# Shaping a minibinder for RidA, variant by variant

The target is the bacterial enamine deaminase RidA.

Target sequence: MTAPLFIADERHWDETKPMCHLVKAGDFVWLSGIVAYDEHGKVVGAGDIPAQARQIFTNMQRRLGLVGCDLKSVIRLTTYLTTPMTDMTFTRQYWEVRQEFFGNHRPASTGIQVAALMLPELLVEVDAVAYAPDAVAGPEARLLSGN

Starting minibinder: MTIQEALFEVFFGFIEKVLKEVLKGKDVKGQIFDQNLFPTDDDKGLIFFISNPEYGVDFEFEARYDEDKNEIALSVYDYDKGEEYKREIVKLN

Structure prediction before any mutation:
Amino acid sequence: MTAPLFIADERHWDETKPMCHLVKAGDFVWLSGIVAYDEHGKVVGAGDIPAQARQIFTNMQRRLGLVGCDLKSVIRLTTYLTTPMTDMTFTRQYWEVRQEFFGNHRPASTGIQVAALMLPELLVEVDAVAYAPDAVAGPEARLLSGN
Amino acid sequence: MTIQEALFEVFFGFIEKVLKEVLKGKDVKGQIFDQNLFPTDDDKGLIFFISNPEYGVDFEFEARYDEDKNEIALSVYDYDKGEEYKREIVKLN
Repeated sequence: MTAPLFIADERHWDETKPMCHLVKAGDFVWLSGIVAYDEHGKVVGAGDIPAQARQIFTNMQRRLGLVGCDLKSVIRLTTYLTTPMTDMTFTRQYWEVRQEFFGNHRPASTGIQVAALMLPELLVEVDAVAYAPDAVAGPEARLLSGN
Repeated sequence: MTIQEALFEVFFGFIEKVLKEVLKGKDVKGQIFDQNLFPTDDDKGLIFFISNPEYGVDFEFEARYDEDKNEIALSVYDYDKGEEYKREIVKLN
């Protein structure tokens, strides 16, 4: 069994970060939680669930692209919302975007209402697991040392 | 409003109504609900699964657009009880 590969986006990581963007372990890819940061670390769509969800799934596509896979490889999504589960105004907005990006793809999926995310303007966070036996670090993937 | 937009709005309004009935008086903050949304096989509808059996929620919701009647047919099946929980028809203008 080969050791896990700890991977960061070469363009958006530095030594001060206590975590990587994804881990390749065997046939699986494990993504850190993703929020609606742009390429400069600024929140996109403060207070705007569809804008945040679109940015999250765009970021997810980039993360998966670091190892040569895409959203079709995703087998598990966990969604963290700051709004109540029974308030379908906001939940509908998230699912509209989810449908836009995933279409007929049906990963295992869980939602939870949390009290807060890292910043008060963040309303949504998503983490994921992908099954990607052929995934391999590409040119923009930085392999991290030390575990 | 497009048919797809009407479908989402009508469907999630129905889901909200049912969940409010089932979860009335219960605090579900911090509770985990397995859930997923996908199109029906004919692309004329939506299916939404949501489950936390400890809170009496183990449902498959379905909406289907009937273009001949310009209606959305709504239903929810209760997997915990093995029976249909509710059904509605919404006519569009």

All structures and outcomes here are computed, so calling a binder better or poorer describes its predicted interface, with no experiment behind it.

## 1. Phe12Asp/Lys29Val/Phe33Trp

With Phe12Asp/Lys29Val/Phe33Trp, the minibinder is a poorer predicted binder than the starting design, which serves as the reference until a variant improves on it. Phe12, in the binder's first helix, rests against RidA's Met88, Thr91, Arg92 and Trp95. The binder's loop residue Lys29 meets target Gln113, while Phe33, in its first strand, touches target Met85 and pairs backbones with Gly111.

The variant cannot be placed reliably on RidA. A carboxylate in a largely hydrophobic patch is a plausible cause, but the three effects cannot be separated.

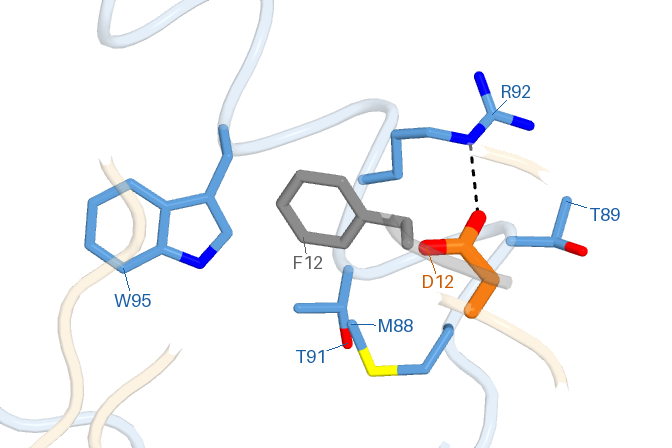
Phe12Asp, with the old side chain in gray, the new one in orange, and target residues including Met88, Arg92 and Trp95 in blue. The close-ups each come from a single predicted structure, whose polar contacts are dashed; the text goes by what most predictions agree on, which may be fewer bonds.

## 2. Glu9Asp/Leu23Tyr/Pro39Val

Glu9Asp/Leu23Tyr/Pro39Val also gives a poorer predicted binder. The original residues only graze RidA: Glu9 and Leu23 on the binder's helix approach target Arg92 and Thr86 respectively, and Pro39 on its strand lies near target Asn104 and Arg106. Such light contacts do not explain why the variant's placement becomes uncertain.

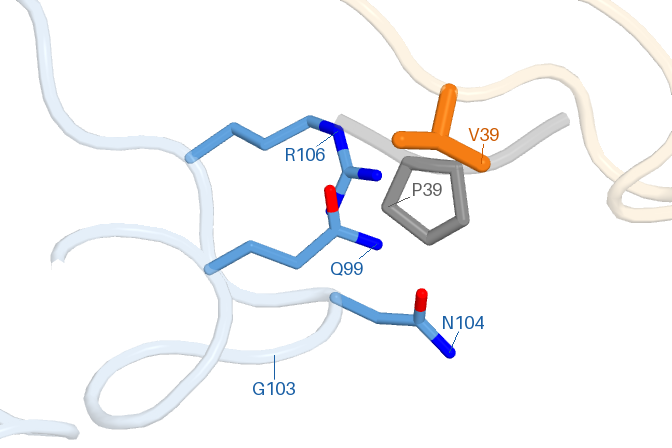
Pro39Val beside target Gln99, Asn104 and Arg106.

## 3. Ile15Tyr/Ile32Asn/Asn36Met

The Ile15Tyr/Ile32Asn/Asn36Met variant is a poorer predicted binder. In the reference, helix residue Ile15 leans on target Met88, loop residue Ile32 covers target Thr110 and Ile112, and strand residue Asn36 hydrogen-bonds to the backbone of target Pro107. No dependable complex emerges for the variant. Methionine cannot replace the amide's hydrogen bond, though either of the other substitutions could matter too.

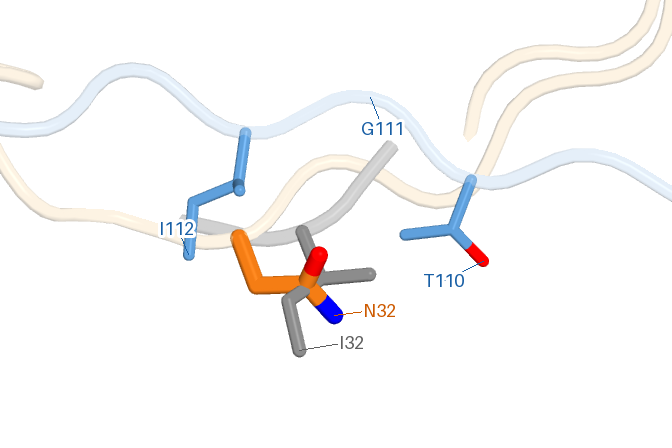
Ile32Asn with target Thr110, Gly111 and Ile112.

## 4. Phe8Ile/Phe33Trp/Phe48Leu

Combining Phe8Ile/Phe33Trp/Phe48Leu makes a poorer predicted binder. Phe8 on the binder's helix lies across target Arg92, Glu96 and Gln99, and Phe48 on its second strand meets target Trp95. Both rings become smaller aliphatic groups, while the ring facing target Met85 grows. The binding mode is left unresolved, perhaps because the surfaces no longer match.

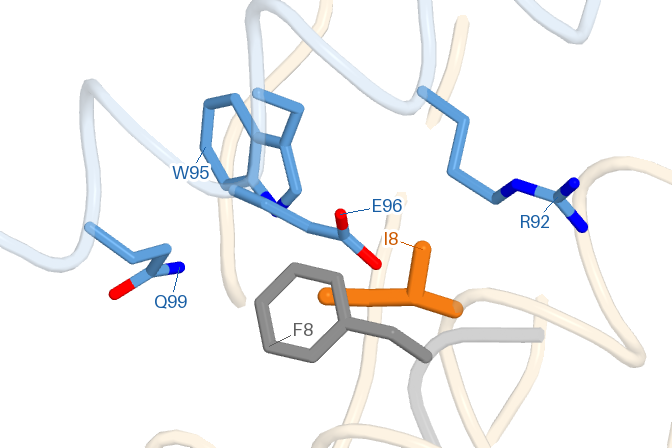
Phe8Ile near target Arg92, Trp95, Glu96 and Gln99.

## 5. Asp34Thr

Asp34Thr yields a comparable predicted binder, and the reference stays. Asp34 on the binder's strand hydrogen-bonds to target Thr110, whereas threonine only brushes that residue. The bond therefore seems dispensable, at least with a small, strand-friendly replacement.

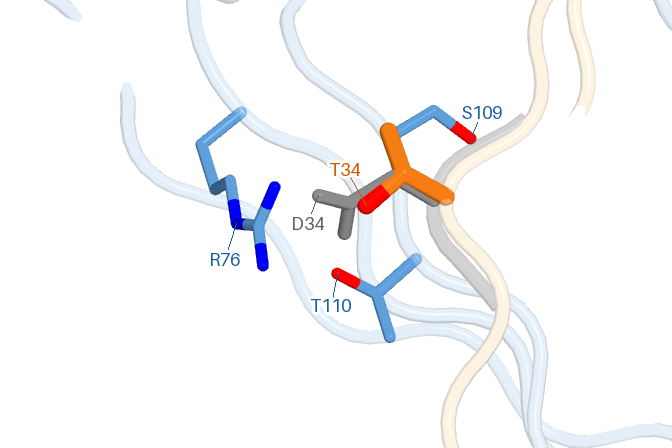
Asp34Thr alongside target Arg76, Ser109 and Thr110.

## 6. Ile15Met/Ile32Phe/Asp34Asn

Ile15Met/Ile32Phe/Asp34Asn produces a poorer predicted binder, with no trustworthy placement. It alters the helix contact with target Met88, the loop contact with target Thr110 and Ile112, and the hydrogen bond to Thr110. Since that bond appears dispensable, crowding by the larger ring at binder position 32 is a reasonable but unproven suspect.

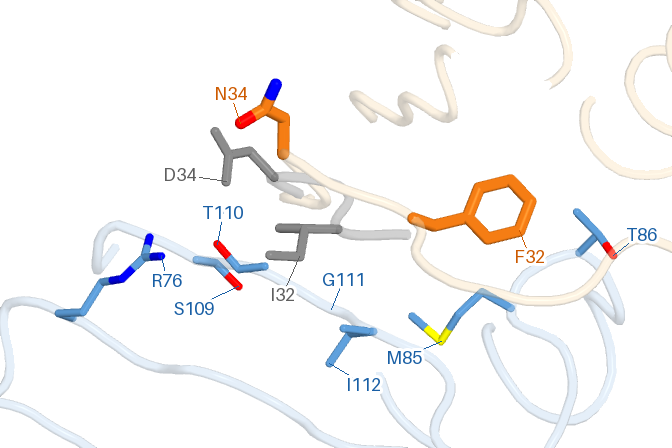
Ile32Phe and Asp34Asn near target Met85, Thr110 and Ile112.

## 7. Phe8Ser/Glu9His/Phe12Val

After Phe8Ser/Glu9His/Phe12Val, the design is a poorer predicted binder. The binder's helix gives up both rings that cover the target helix from Met88 to Gln99, and its light contact with target Arg92 through Glu9 is altered too. Serine and valine probably fill too little space, which could explain why no clear binding mode remains.

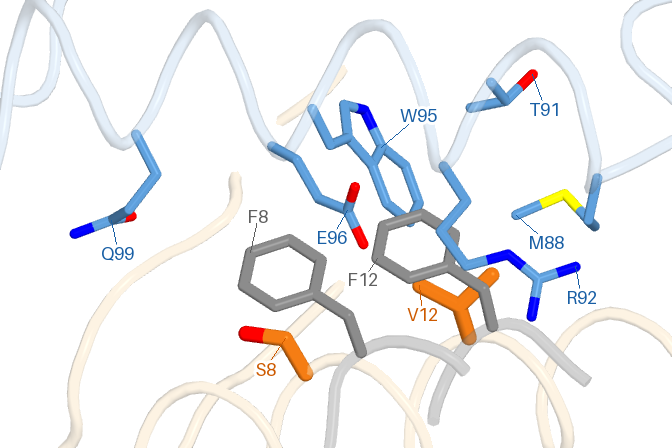
Phe12Val and Phe8Ser facing target Met88, Arg92, Trp95 and Gln99.

## 8. Phe8Arg

Phe8Arg alone is enough to make a poorer predicted binder. Phenylalanine offers a flat face to target Arg92, Glu96 and Gln99, polar residues whose side chains have hydrocarbon stems. Arginine could in principle pair with Glu96, but the variant finds no convincing position, suggesting that the ring's packing is worth more.

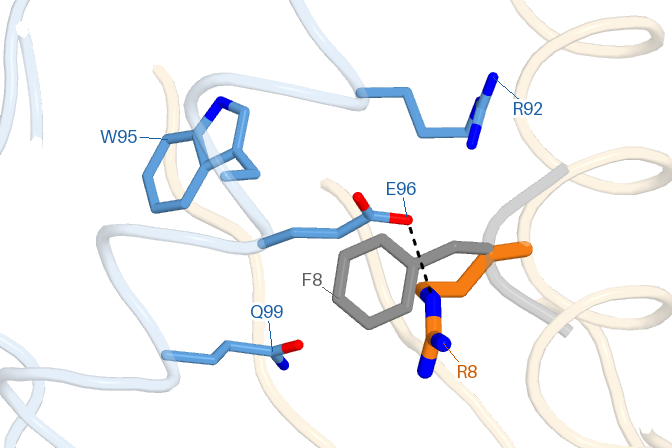
Phe8Arg among target Arg92, Glu96 and Gln99.

## 9. Phe12Asn

Phe12Asn leaves the design a poorer predicted binder. A small polar amide replaces the ring nestled among target Met88, Thr91, Arg92 and Trp95, and the modelled complex becomes unreliable. This isolated substitution suggests that the patch needs a large hydrophobic partner, consistent with the aspartate and valine variants.

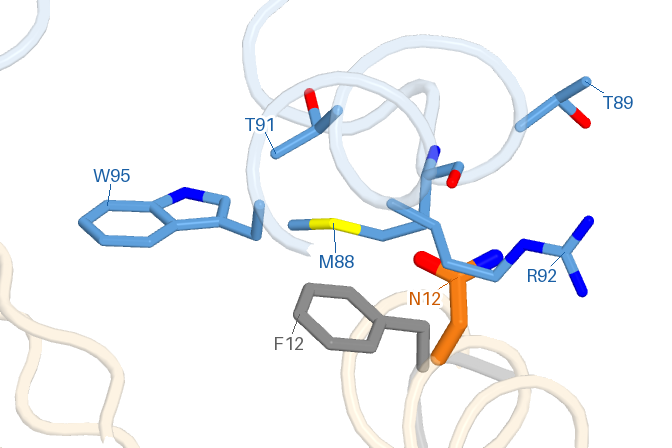
Phe12Asn, laid onto the earlier design's pose, with target Met88, Thr91, Arg92 and Trp95.

## 10. Asn36Trp

The result of Asn36Trp is a poorer predicted binder. The binder's Asn36 touches target Ser109 and hydrogen-bonds to the backbone of Pro107. A bulky indole is unlikely to reproduce that geometry, although the variant's position is too uncertain to show its contacts.

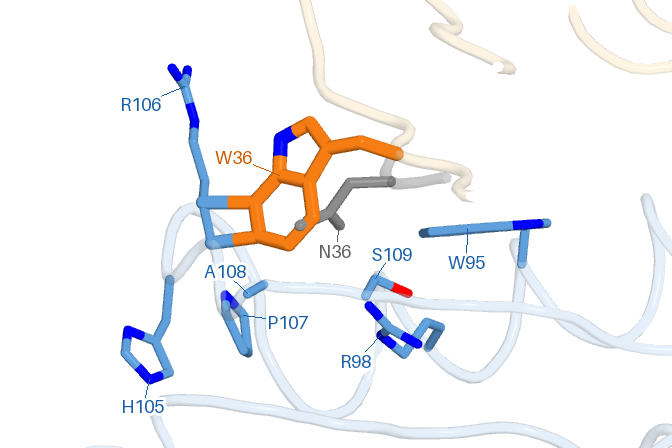
Asn36Trp beside target Arg106, Pro107 and Ser109.

## 11. Pro39Met

Pro39Met gives a better predicted binder and becomes the reference. Proline at this strand position grazes target Asn104 and Arg106, and methionine is similarly light against target Gln99 and Asn104, so the contacts do not explain the gain. One possibility is that removing proline's ring, which restricts the backbone and displaces its amide hydrogen, lets the strand settle better.

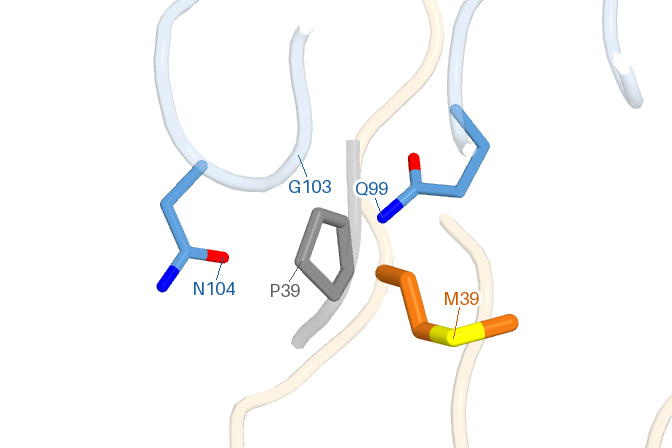
Pro39Met near target Gln99, Gly103 and Asn104.

## 12. Gln35Phe

Gln35Phe makes a far poorer predicted binder than the new reference. Gln35 on the binder's strand lies against target Trp95 and hydrogen-bonds to it, while its backbone pairs with target Ser109. The variant has no reliable placement. Phenylalanine's lack of a polar group, or its particular shape, may be responsible.

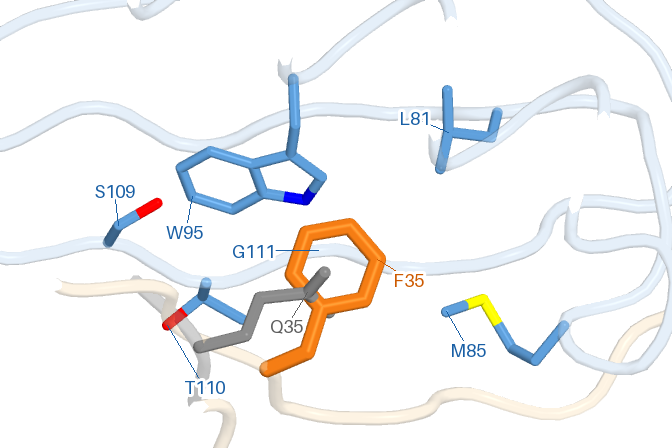
Gln35Phe with target Trp95, Ser109 and Gly111.

## 13. Glu5Lys/Lys29Val/Phe38Arg

Glu5Lys/Lys29Val/Phe38Arg is a better predicted binder, and all three substitutions join Met39 in the reference. On the binder's helix, Glu5 has no lasting contact, whereas Lys5 comes near target Arg92. Val29 keeps the loop's contact with target Gln113, and Arg38 on the strand lies against target Arg106 as phenylalanine did.

Both new positive charges approach like charges, so simple electrostatics does not account for the result. The benefit may come from added packing elsewhere: binder Glu9 on target Arg92, binder Leu19 on target Met88, and binder Ile32 on target Ile112. No single substitution can take the credit.

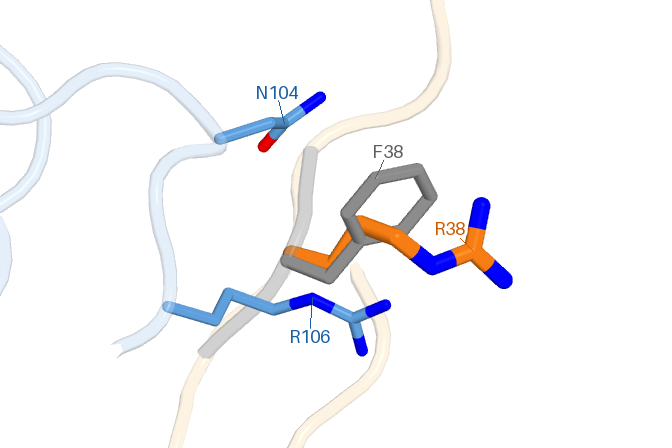
Phe38Arg beside target Asn104 and Arg106.

## 14. Val29Ala/Asp34Tyr/Asn36Val

With Val29Ala/Asp34Tyr/Asn36Val, the design is a far poorer predicted binder. The side chain against target Gln113 shrinks, and a large ring replaces an aspartate that now only skims target Ser109 and Thr110. Valine also cannot make the binder's Asn36 hydrogen bond to the backbone of target Pro107. Any of these might underlie the loss of a well-defined complex.

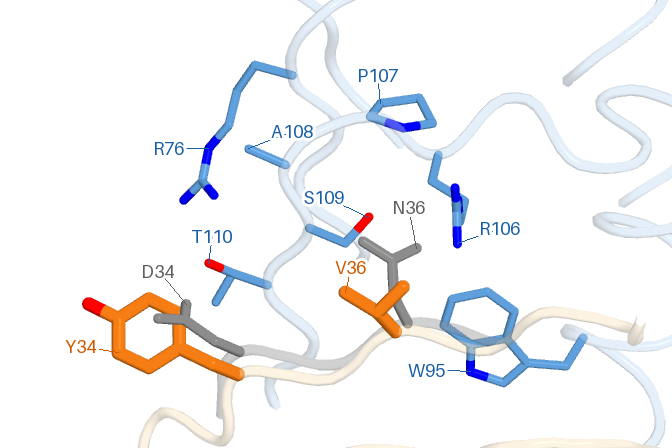
Asn36Val and Asp34Tyr along target Pro107, Ser109 and Thr110.

## 15. Ile32Ala

Ile32Ala produces a far better predicted binder and is carried forward. Isoleucine touches target Thr110 and Ile112, while alanine keeps only Ile112. Nearby, however, binder Val29 gains target Val114 and binder Gln35 gains target Gly111. A smaller side chain seems to let this stretch sit more snugly along RidA's strand, so a residue's own contacts can be a poor guide to its value.

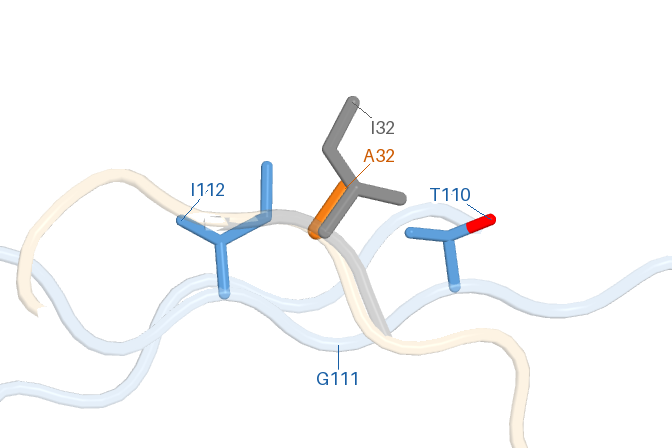
Ile32Ala with target Thr110, Gly111 and Ile112.

## 16. Gln35Trp

As a predicted binder, Gln35Trp is about equal to the reference and is not kept. Tryptophan preserves the backbone pairing with target Ser109, adds a side-chain hydrogen bond to it, and extends the packing to target Thr79, Leu81, Met85, Thr91 and Thr110. The hydrogen bond to target Trp95 disappears, as does the packing of binder Glu16 and Leu19 against target Asp87 and Met88. Gains and losses appear to cancel, and bulk alone seems not to explain the phenylalanine result.

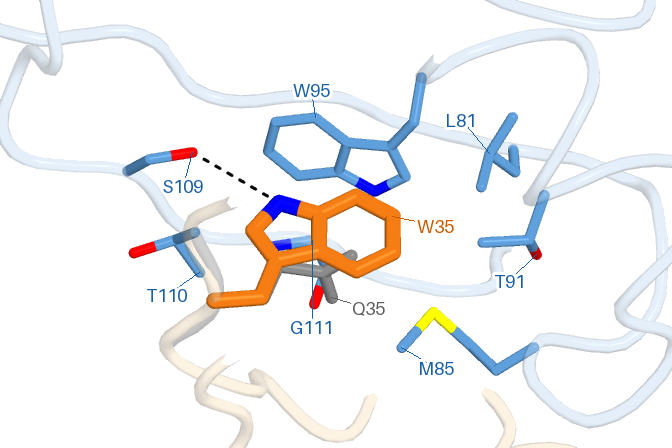
Gln35Trp among target Leu81, Met85, Trp95 and Ser109.

## 17. Phe8Arg

Made in the current reference, Phe8Arg gives a far poorer predicted binder. Arginine forms a salt bridge with target Glu96 but gives up the ring's contacts with Arg92 and Gln99. Binder Glu16 and Met39 also lose hydrogen bonds to target Met88 and Asn104, and binder Gln35 no longer rests against target Trp95. The ring apparently helps seat the wider interface in a way the ion pair cannot.

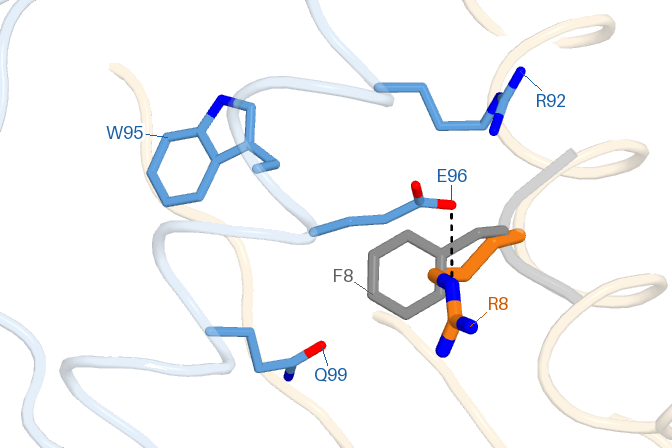
Phe8Arg facing target Arg92, Trp95, Glu96 and Gln99.

## 18. Gln31Pro/Asp34Phe/Gln35Phe

Gln31Pro/Asp34Phe/Gln35Phe is a far poorer predicted binder, without a credible placement. Proline constrains the binder's loop where Gln31 skims target Gly111 to Gln113, and the phenylalanines remove side-chain hydrogen bonds to target Thr110 and Trp95. Gln35Phe is damaging alone in variant 12 and may be sufficient here.

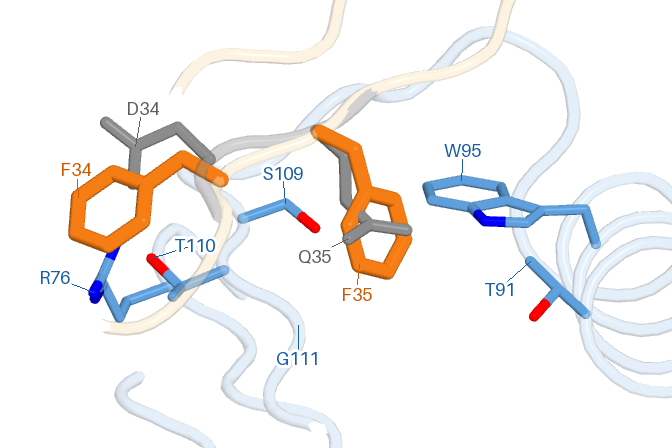
Gln35Phe and Asp34Phe, laid onto the earlier design's pose, with target Trp95, Ser109 and Thr110.

## The final design

The best design is variant 15, a far better predicted binder than the start, with a confidently modelled interface. It carries Glu5Lys/Lys29Val/Ile32Ala/Phe38Arg/Pro39Met.

Final sequence: MTIQKALFEVFFGFIEKVLKEVLKGKDVVGQAFDQNLRMTDDDKGLIFFISNPEYGVDFEFEARYDEDKNEIALSVYDYDKGEEYKREIVKLN

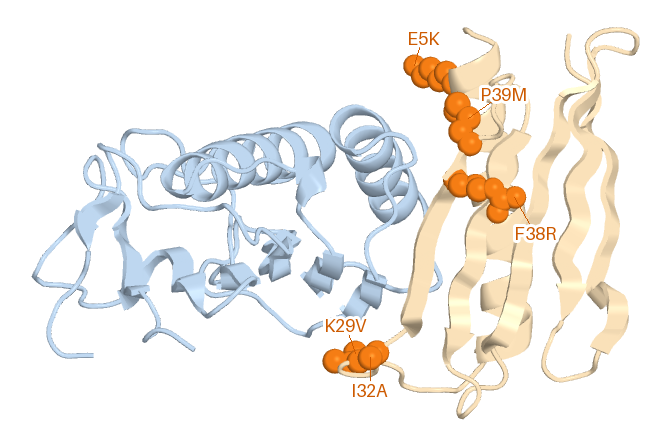
The final complex, with RidA in pale blue, the binder in pale orange and side chains that differ from the start as orange spheres.

## What RidA wants from a binder

The predictions favor a helix and a strand working together. On the binder's helix, aromatic Phe8 and Phe12 cover the surface around target Arg92 and Trp95, while hydrophobic Ile15 and Leu19 meet target Met88. The binder's loop and strand pair backbones through Gly30, Phe33 and Gln35 with target Gln113, Gly111 and Ser109, and binder Leu37 and Phe48 add packing around target Trp95.

Along that stretch of the binder, the preferred residues are a small alanine at 32, a hydrogen-bonding glutamine or tryptophan at 35, asparagine at 36, and methionine over proline at 39. Position 34 accepts aspartate or threonine. Lys5, Val29 and Arg38 are favored as a set, despite nearby like charges.

The predictions argue against polar or charged replacements for the binder's Phe8 and Phe12, even when a salt bridge is on offer, and against phenylalanine at 35 or tryptophan at 36. They appear to reward the fit of the whole interface more than extra contact from any one side chain.